Target, a DUF411 domain-containing protein from Gammaproteobacteria: MVVYMTPWCGCCKVWADQSEEAGFEVEIREVEALHPVKEELGVPTAMGSCHTAKIADYFVEGHVPFDDIKRLLDERPDARGLTVPGMPIGSPGMEQGDYRQAYNVYLVGHDGETEVYNHYPEIR

Starting binder, a 64-residue minibinder: QKYFEELYNRVKNITLEEVEELVKEMREDGYELQVNIMRNGKVFLFGWSPDKDKEDFAFQLKLR

A model of the two together, with the target as the first chain:
């Protein structure tokens, strides 16, 4: 898995380290700009995050839970990839104790349309 | 880029008031932003723009 990030993103590095702990082989690529990477991989502008990963023929955008990446690789849907837009508190790499903001993982189709791939409810 | 490196070095240790000022400044420059102020004193800032001439940026800052 290749993880693209800018030098100043601490949560991106945490997510990358966690992905290695989850069993992924990770290569970090620090870049000056993420826009060209996201555009090349087909990440929709409104669905972006602070880091962009590539695994197999998929993008993995943002703080995607590693079980959802494993499911993606098991199911191999005909799609561009997965995204967790933004930086939801409590997502992998954005932890704050046991708290979790509610958020979705989205599957991005080849036409750029999205559907809910998984849902993580709030935990107080 | 050199702009974001200089900006990061100016704000990497930041007060809450300065976070508000930074967000206002970046929005005036055409950015949309998400800000997470964490209980451990970390501040995560992610900015993006639909303008293709503006790069995304993400900072981990420390409250002082």
């Amino acid at each position: 898995m290749v993880v693209y990030m800018t030098p100043w993103c601490g949560c991106c590095k945490v997510w990358a380290d966690q992905s290695e702990e989850a069993g992924f082989e990770v290569e970090i690529r620090e870049v000056e700009a993420l826009h060209p990477v996201k555009e090349e991989l087909g990440v929709p502008t409104a669905m972006g995050s602070c880091h962009t990963a590539k695994i197999a023929d998929y993008f993995v955008e943002g703080h995607v839970p590693f079980d959802d990446i494993k499911r993606l690789l098991d199911e191999r849907p005909d799609a561009r990839g997965l995204t967790v837009p933004g930086m939801p508190i409590g997502s992998p790499g954005m932890e704050q104790g046991d708290y979790r903001q509610a958020y979705n993982v989205y599957l991005v189709g080849h036409d750029g349309e999205t559907e809910v791939y998984n849902h993580y409810p709030e935990i107080r | 880029q050199k702009y974001f490196e200089e900006l990061y070095n100016r704000v990497k240790n930041i007060t809450l008031e300065e976070v508000e000022e930074l967000v206002k400044e970046m929005r005036e420059d055409g950015y949309e932003l998400q800000v997470n102020i964490m209980r451990n004193g970390k501040v995560f800032l992610f900015g993006w723009s639909p303008d293709k001439d503006k790069e995304d940026f993400a900072f981990q800052l420390k409250l002082r």

The site is built mostly from target loops, around Trp8 to Cys11, Glu32 to Lys38, Thr45 to Cys50 and Gly86 to Gln96. The binder meets it with a helix, three strands and their connecting loops. All structures and binding effects here come from computation, not measurement. Each design makes one change to the incumbent, the best binder so far.

Problem. Describe the shift in predicted affinity resulting from Phe46Trp.

Solution. Predicted affinity rises, and this design becomes the incumbent. On the second strand, tryptophan covers the same target residues as phenylalanine: Gly48, Ser49, Cys50, Gly86 and Met87. Its broader ring may fit this glycine-rich surface more fully. Binder Asp56 also trades a salt bridge with target Lys38 for a backbone hydrogen bond from target Leu34.

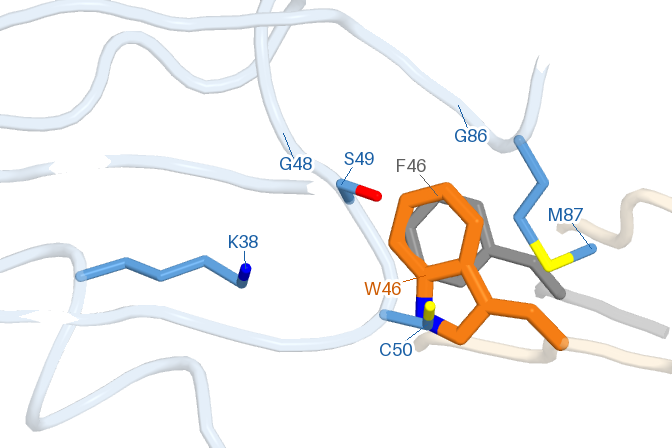
Phe46Trp, old side chain gray and new orange, with target Gly48, Ser49, Cys50, Gly86 and Met87 in blue. Dashes in these pictures mark polar contacts in a single prediction; the text counts only contacts that most of the models share.

Problem. Does Phe44Leu help or hurt?

Solution. It hurts predicted binding badly. Leucine, on the second strand, keeps the ring's contacts with target Cys11, Met87 and Met94, but binder Met38 loses target Ile89 and Met94. The branched side chain may disturb neighboring packing.

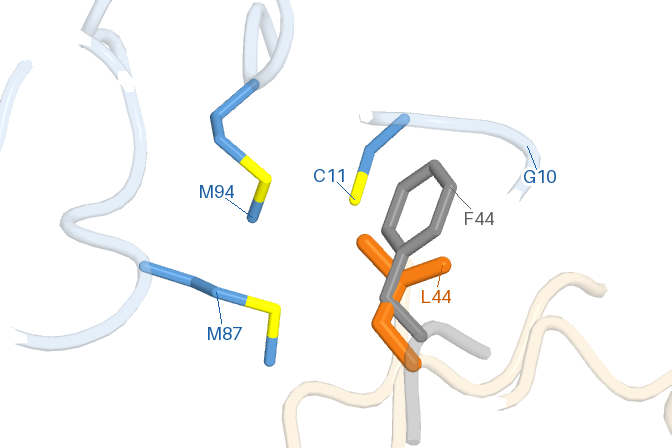
Phe44Leu with target Cys11, Met87 and Met94.

Problem. Is predicted binding preserved, improved or reduced following Ala58Arg?

Solution. Greatly reduced, and no reliable complex emerges. Ala58, on the third strand, lies against target Cys9 and makes backbone hydrogen bonds to it and target Thr6. So close an approach probably leaves no room for a long, charged side chain.

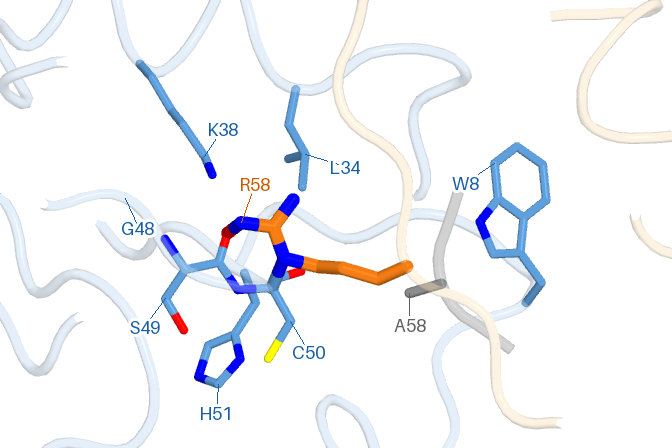
Ala58Arg with target Trp8, Leu34, Lys38 and Cys50.

Problem. Is the Phe44Met design predicted to bind more tightly than the incumbent?

Solution. No; much more weakly. Methionine still reaches target Cys11, Met87 and Met94, while binder Met38 loses target Ile89 and binder Glu5 loses target Trp8. Evidently a flexible hydrophobic chain with the same partners is not enough to replace the ring.

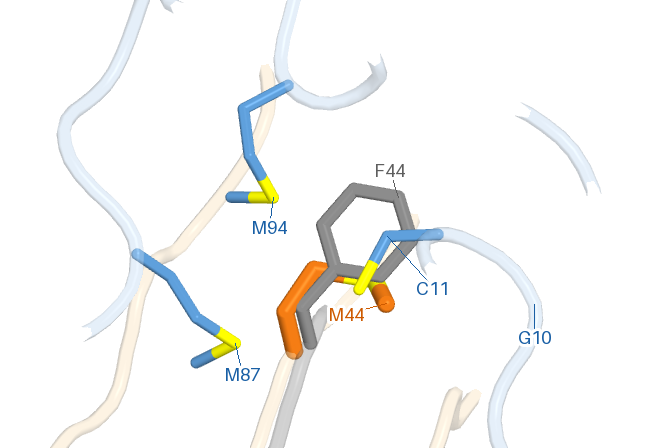
Phe44Met with target Cys11, Met87 and Met94.

Problem. Indicate whether Gln34Ser raises, lowers or preserves predicted binding.

Solution. It lowers it sharply, leaving the placement uncertain. From the first strand, Gln34 rests on target Gly86 and Met87 and hydrogen-bonds to the latter's backbone. Serine is polar too, but probably too short to reach.

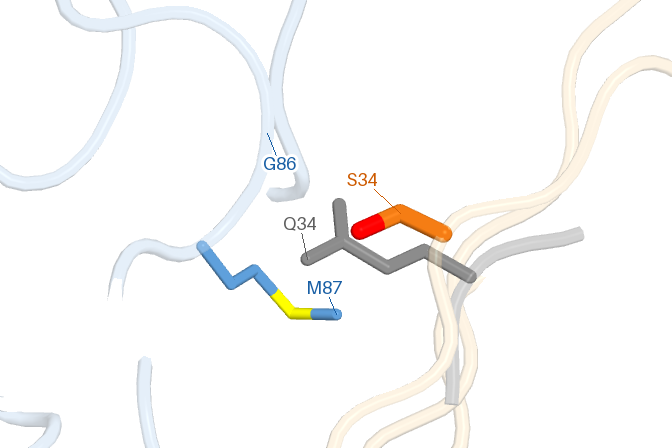
Gln34Ser with target Gly86 and Met87.

Problem. What happens to predicted affinity with Ala58Leu?

Solution. It falls steeply, with no dependable binding mode. Leucine is uncharged yet fares like arginine, which suggests that bulk beside target Cys9 obstructs the backbone pairing.

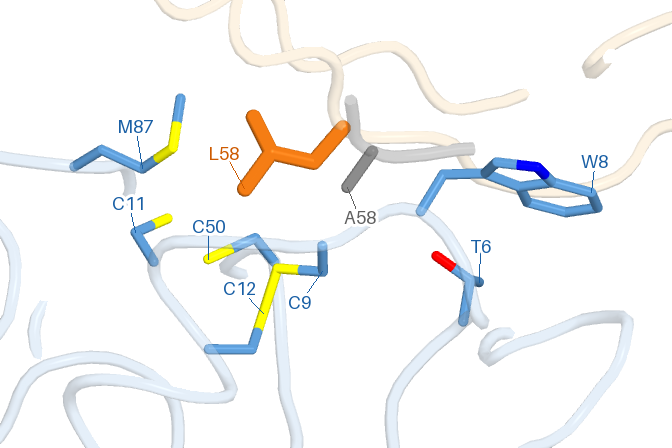
Ala58Leu with target Thr6, Trp8, Cys9 and Cys50.

Problem. Does Met38Pro help or hurt?

Solution. It hurts greatly in the prediction, which cannot settle on a pose. Met38, on the first strand, lies across target Ile89, Met94 and Gln96. Proline lacks that reach and, having no backbone NH, may also distort the strand.

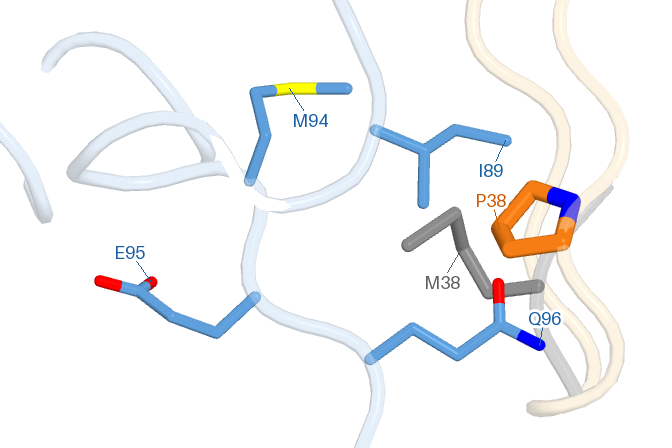
Met38Pro with target Ile89, Met94 and Gln96.

Problem. Following Trp46Leu, is modelled binding preserved, improved or reduced?

Solution. Reduced. Leucine keeps target Ser49, Cys50, Gly86 and Met87 but loses Gly48, and binder Asp56 swaps back from target Leu34 to Lys38. A smaller, nonplanar side chain seems to cover this surface less well.

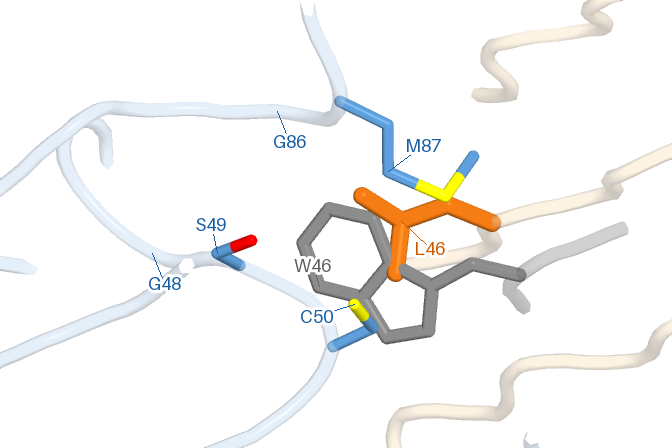
Trp46Leu with target Gly48, Ser49, Cys50, Gly86 and Met87.

Problem. Is tighter binding expected with Gln60Asn?

Solution. No; expected binding is weaker. Both residues pair the third strand's backbone with target Trp8 and touch target Gly10. The contacts do not explain the cost of shortening this side chain.

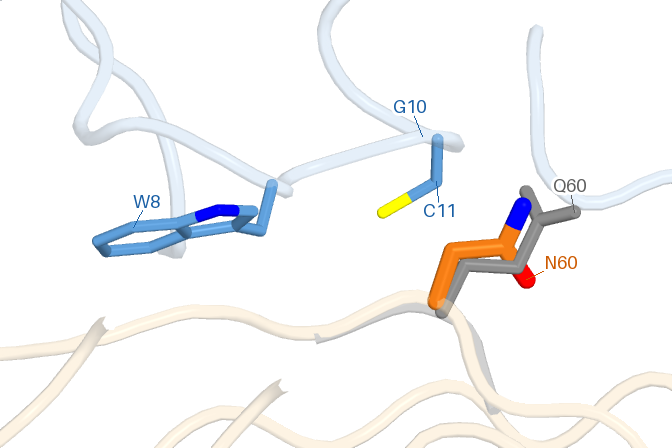
Gln60Asn with target Trp8, Gly10 and Cys11.

Problem. Indicate whether Arg39Tyr raises, lowers or preserves computed affinity.

Solution. It lowers it. This loop residue keeps its packing and backbone hydrogen bond with target Gln96. Binder Met38 loses target Ile89 while binder Trp48 gains target Thr45, so the cause is unclear.

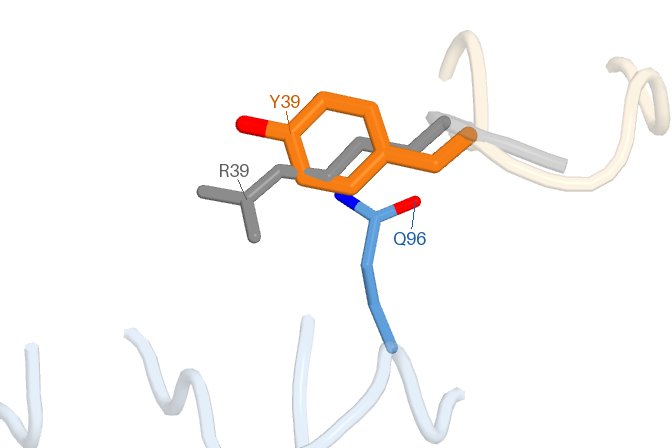
Arg39Tyr with target Gln96.

Problem. Describe the effect of Phe59Glu on predicted affinity.

Solution. Predicted affinity drops a long way, and the arrangement becomes doubtful. Phe59, on the third strand, sits against target Trp8. A charged carboxylate is probably a poor substitute for an aromatic partner there.

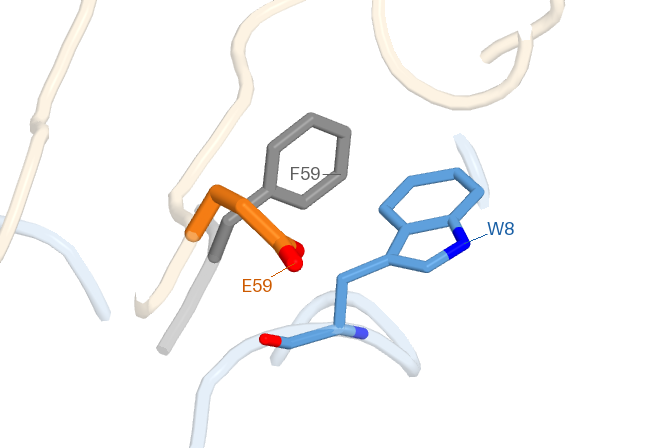
Phe59Glu with target Trp8.

Problem. Does Met38Ser help or hurt?

Solution. It hurts modelled binding severely, and the binder has no clear seat. Serine is easier on a strand than proline, so their shared loss points to methionine's reach toward target Ile89, Met94 and Gln96.

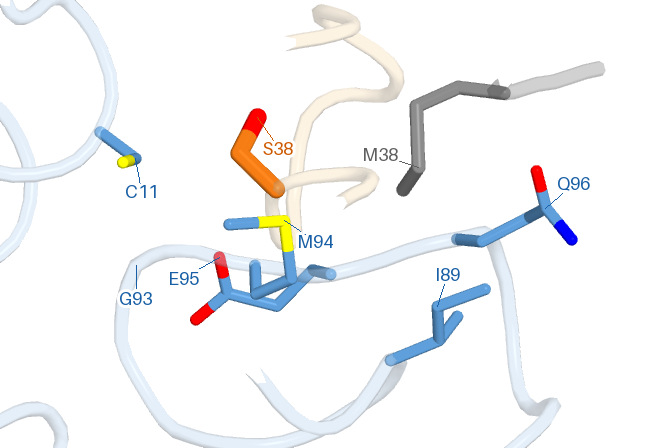
Met38Ser laid onto the earlier design's pose, with target Ile89, Met94 and Gln96.

Problem. Is predicted binding preserved, improved or reduced following Phe44Gln?

Solution. Improved, and this design takes over as incumbent. Glutamine keeps target Cys11, Met87 and Met94. Binder Ile37 gains a backbone hydrogen bond to target Gln96, and binder Glu55 no longer sits near like-charged target Glu32, although Met38 loses target Ile89 and Asp56 its bond to target Leu34. Perhaps a flat amide, able to pack and hydrogen-bond, suits this spot as leucine and methionine do not; the contacts alone cannot settle it.

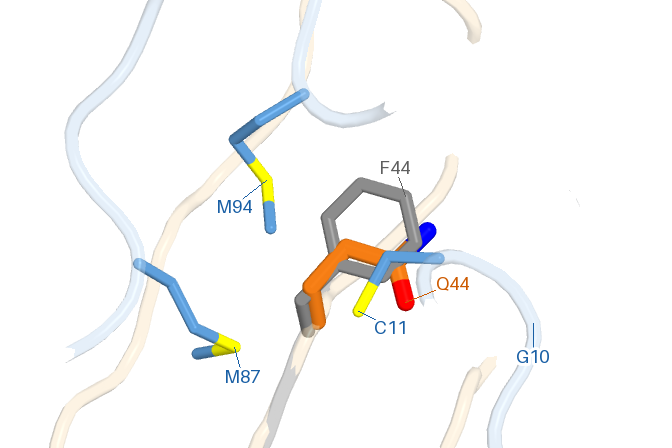
Phe44Gln with target Cys11, Met87 and Met94.

Problem. Is the Asp56Gln design predicted to bind more tightly than the incumbent?

Solution. Yes, and it becomes the incumbent. By now the loop residue Asp56 only grazes target Thr6, Leu34 and Lys38, whereas glutamine settles against Leu34. Binder Ala58 regains its backbone bond with target Cys9, though binder Phe4 loses target Trp8. A longer, neutral chain plausibly suits leucine better than a short acid does.

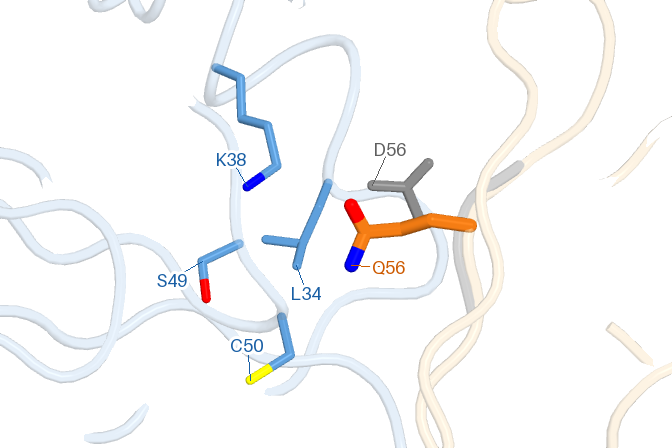
Asp56Gln with target Leu34, Lys38, Ser49 and Cys50.

Problem. Indicate whether Glu55Tyr raises, lowers or preserves predicted binding.

Solution. It lowers it greatly, and the docking is unreliable. Glu55, in the same loop, touches only target Ala33. The ring may crowd this spot, but one contact hardly explains such a loss.

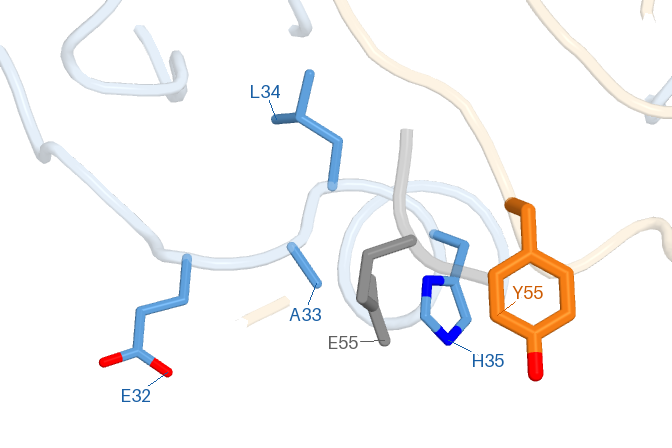
Glu55Tyr with target Glu32, Ala33, Leu34 and His35.

Problem. How does predicted affinity respond to Gln56Ser?

Solution. It falls sharply, with no trustworthy pose. Serine probably cannot reach target Leu34 as glutamine does, so removing aspartate's charge seems insufficient without added length.

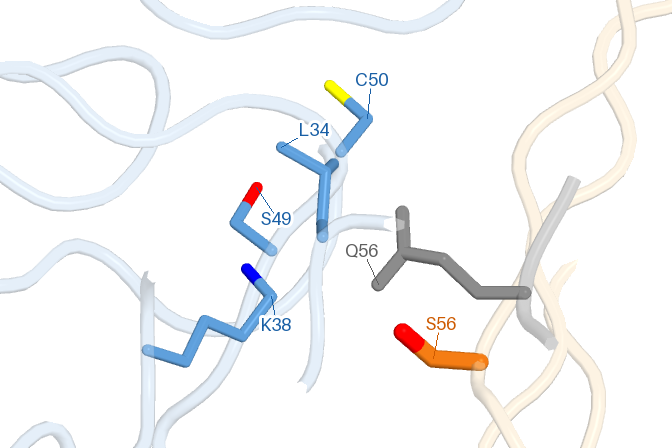
Gln56Ser with target Leu34, Lys38, Ser49 and Cys50.

Problem. Does Lys52Glu help or hurt?

Solution. It hurts predicted binding heavily, leaving the complex ill-defined. From its loop, Lys52 lies along target His35 and Thr45 and hydrogen-bonds to Thr45. Glutamate is shorter, reverses the charge and cannot donate a side-chain hydrogen bond; any of these could matter.

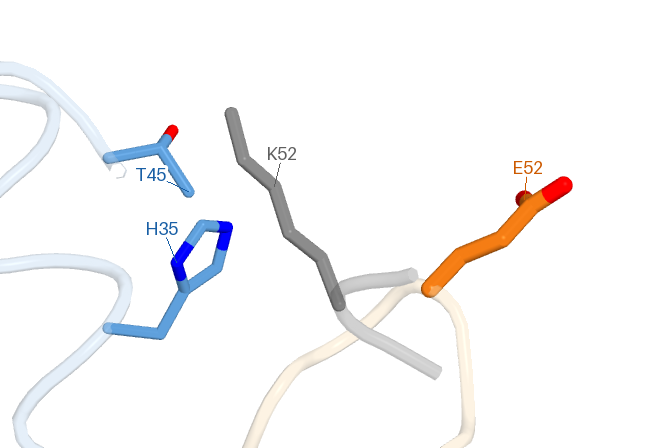
Lys52Glu laid onto the earlier design's pose, with target His35 and Thr45.

Problem. Is computed binding preserved, improved or reduced following Glu55Lys?

Solution. Much reduced, without a credible placement. Lysine might seem a good neighbor for target Glu32, yet it fares like tyrosine. Glutamate may serve the binder's loop shape, since its contact with target Ala33 explains little.

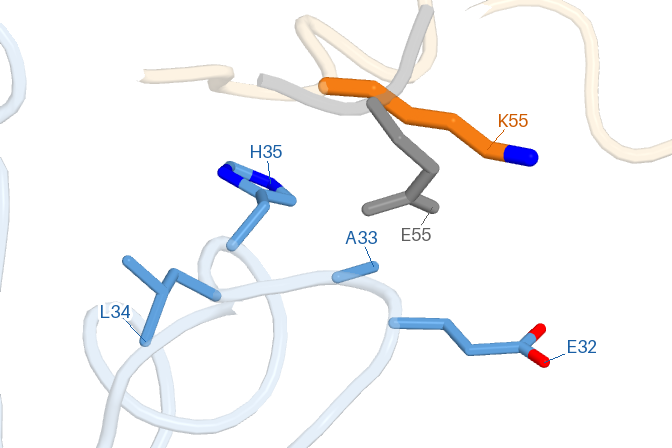
Glu55Lys with target Glu32, Ala33, Leu34 and His35.

Problem. Is tighter binding predicted with Trp46Thr?

Solution. No; predicted binding is far weaker and the pose uncertain. Threonine is likely too small to span target Gly48 to Cys50 together with Gly86 and Met87, consistent with the trend from leucine through phenylalanine to tryptophan.

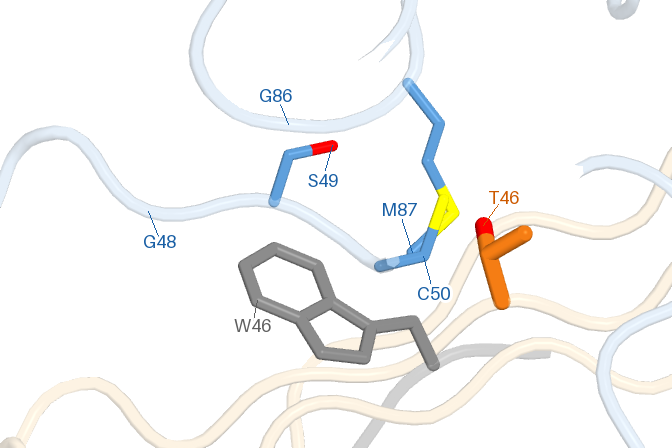
Trp46Thr with target Gly48, Ser49, Cys50, Gly86 and Met87.

The best design carries Phe46Trp, Phe44Gln and Asp56Gln: QKYFEELYNRVKNITLEEVEELVKEMREDGYELQVNIMRNGKVQLWGWSPDKDKEQFAFQLKLR

Its predicted binding is far better than the starting binder's, and its interface is modelled with confidence. In this complex, binder Gln44 also hydrogen-bonds to the backbone of target Cys11.

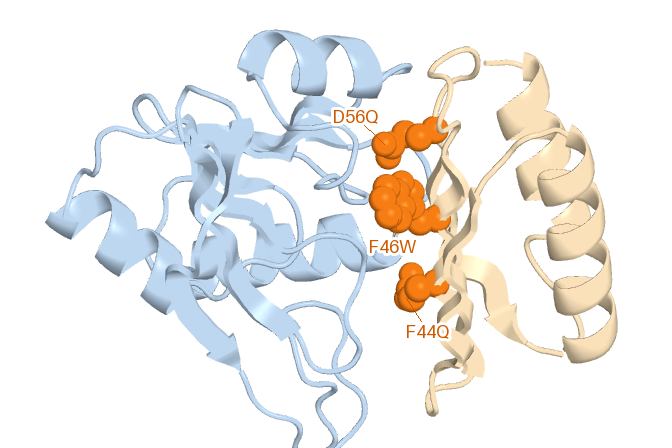
The final complex, target pale blue and binder pale orange, with side chains that differ from the start as orange spheres.

What, then, does this target want from a binder? The predictions favor a broad aromatic at 46 over target Gly48 to Cys50, Gly86 and Met87, and phenylalanine at 59 against target Trp8. They favor a small residue at 58, where the backbone pairs with target Cys9, and methionine at 38 against target Met94 and Gln96. Glutamine is the preferred side chain among those tried at 34, 44, 56 and 60, beside target Met87, Cys11, Leu34 and Gly10 respectively. Lys52 is worth keeping for target Thr45, as are Arg39 and Glu55 for less certain reasons.

The predictions argue against bulk at 58, shorter side chains at 34, 38, 46, 56 and 60, leucine or methionine at 44, acids at 52 and 59, and tyrosine or lysine at 55.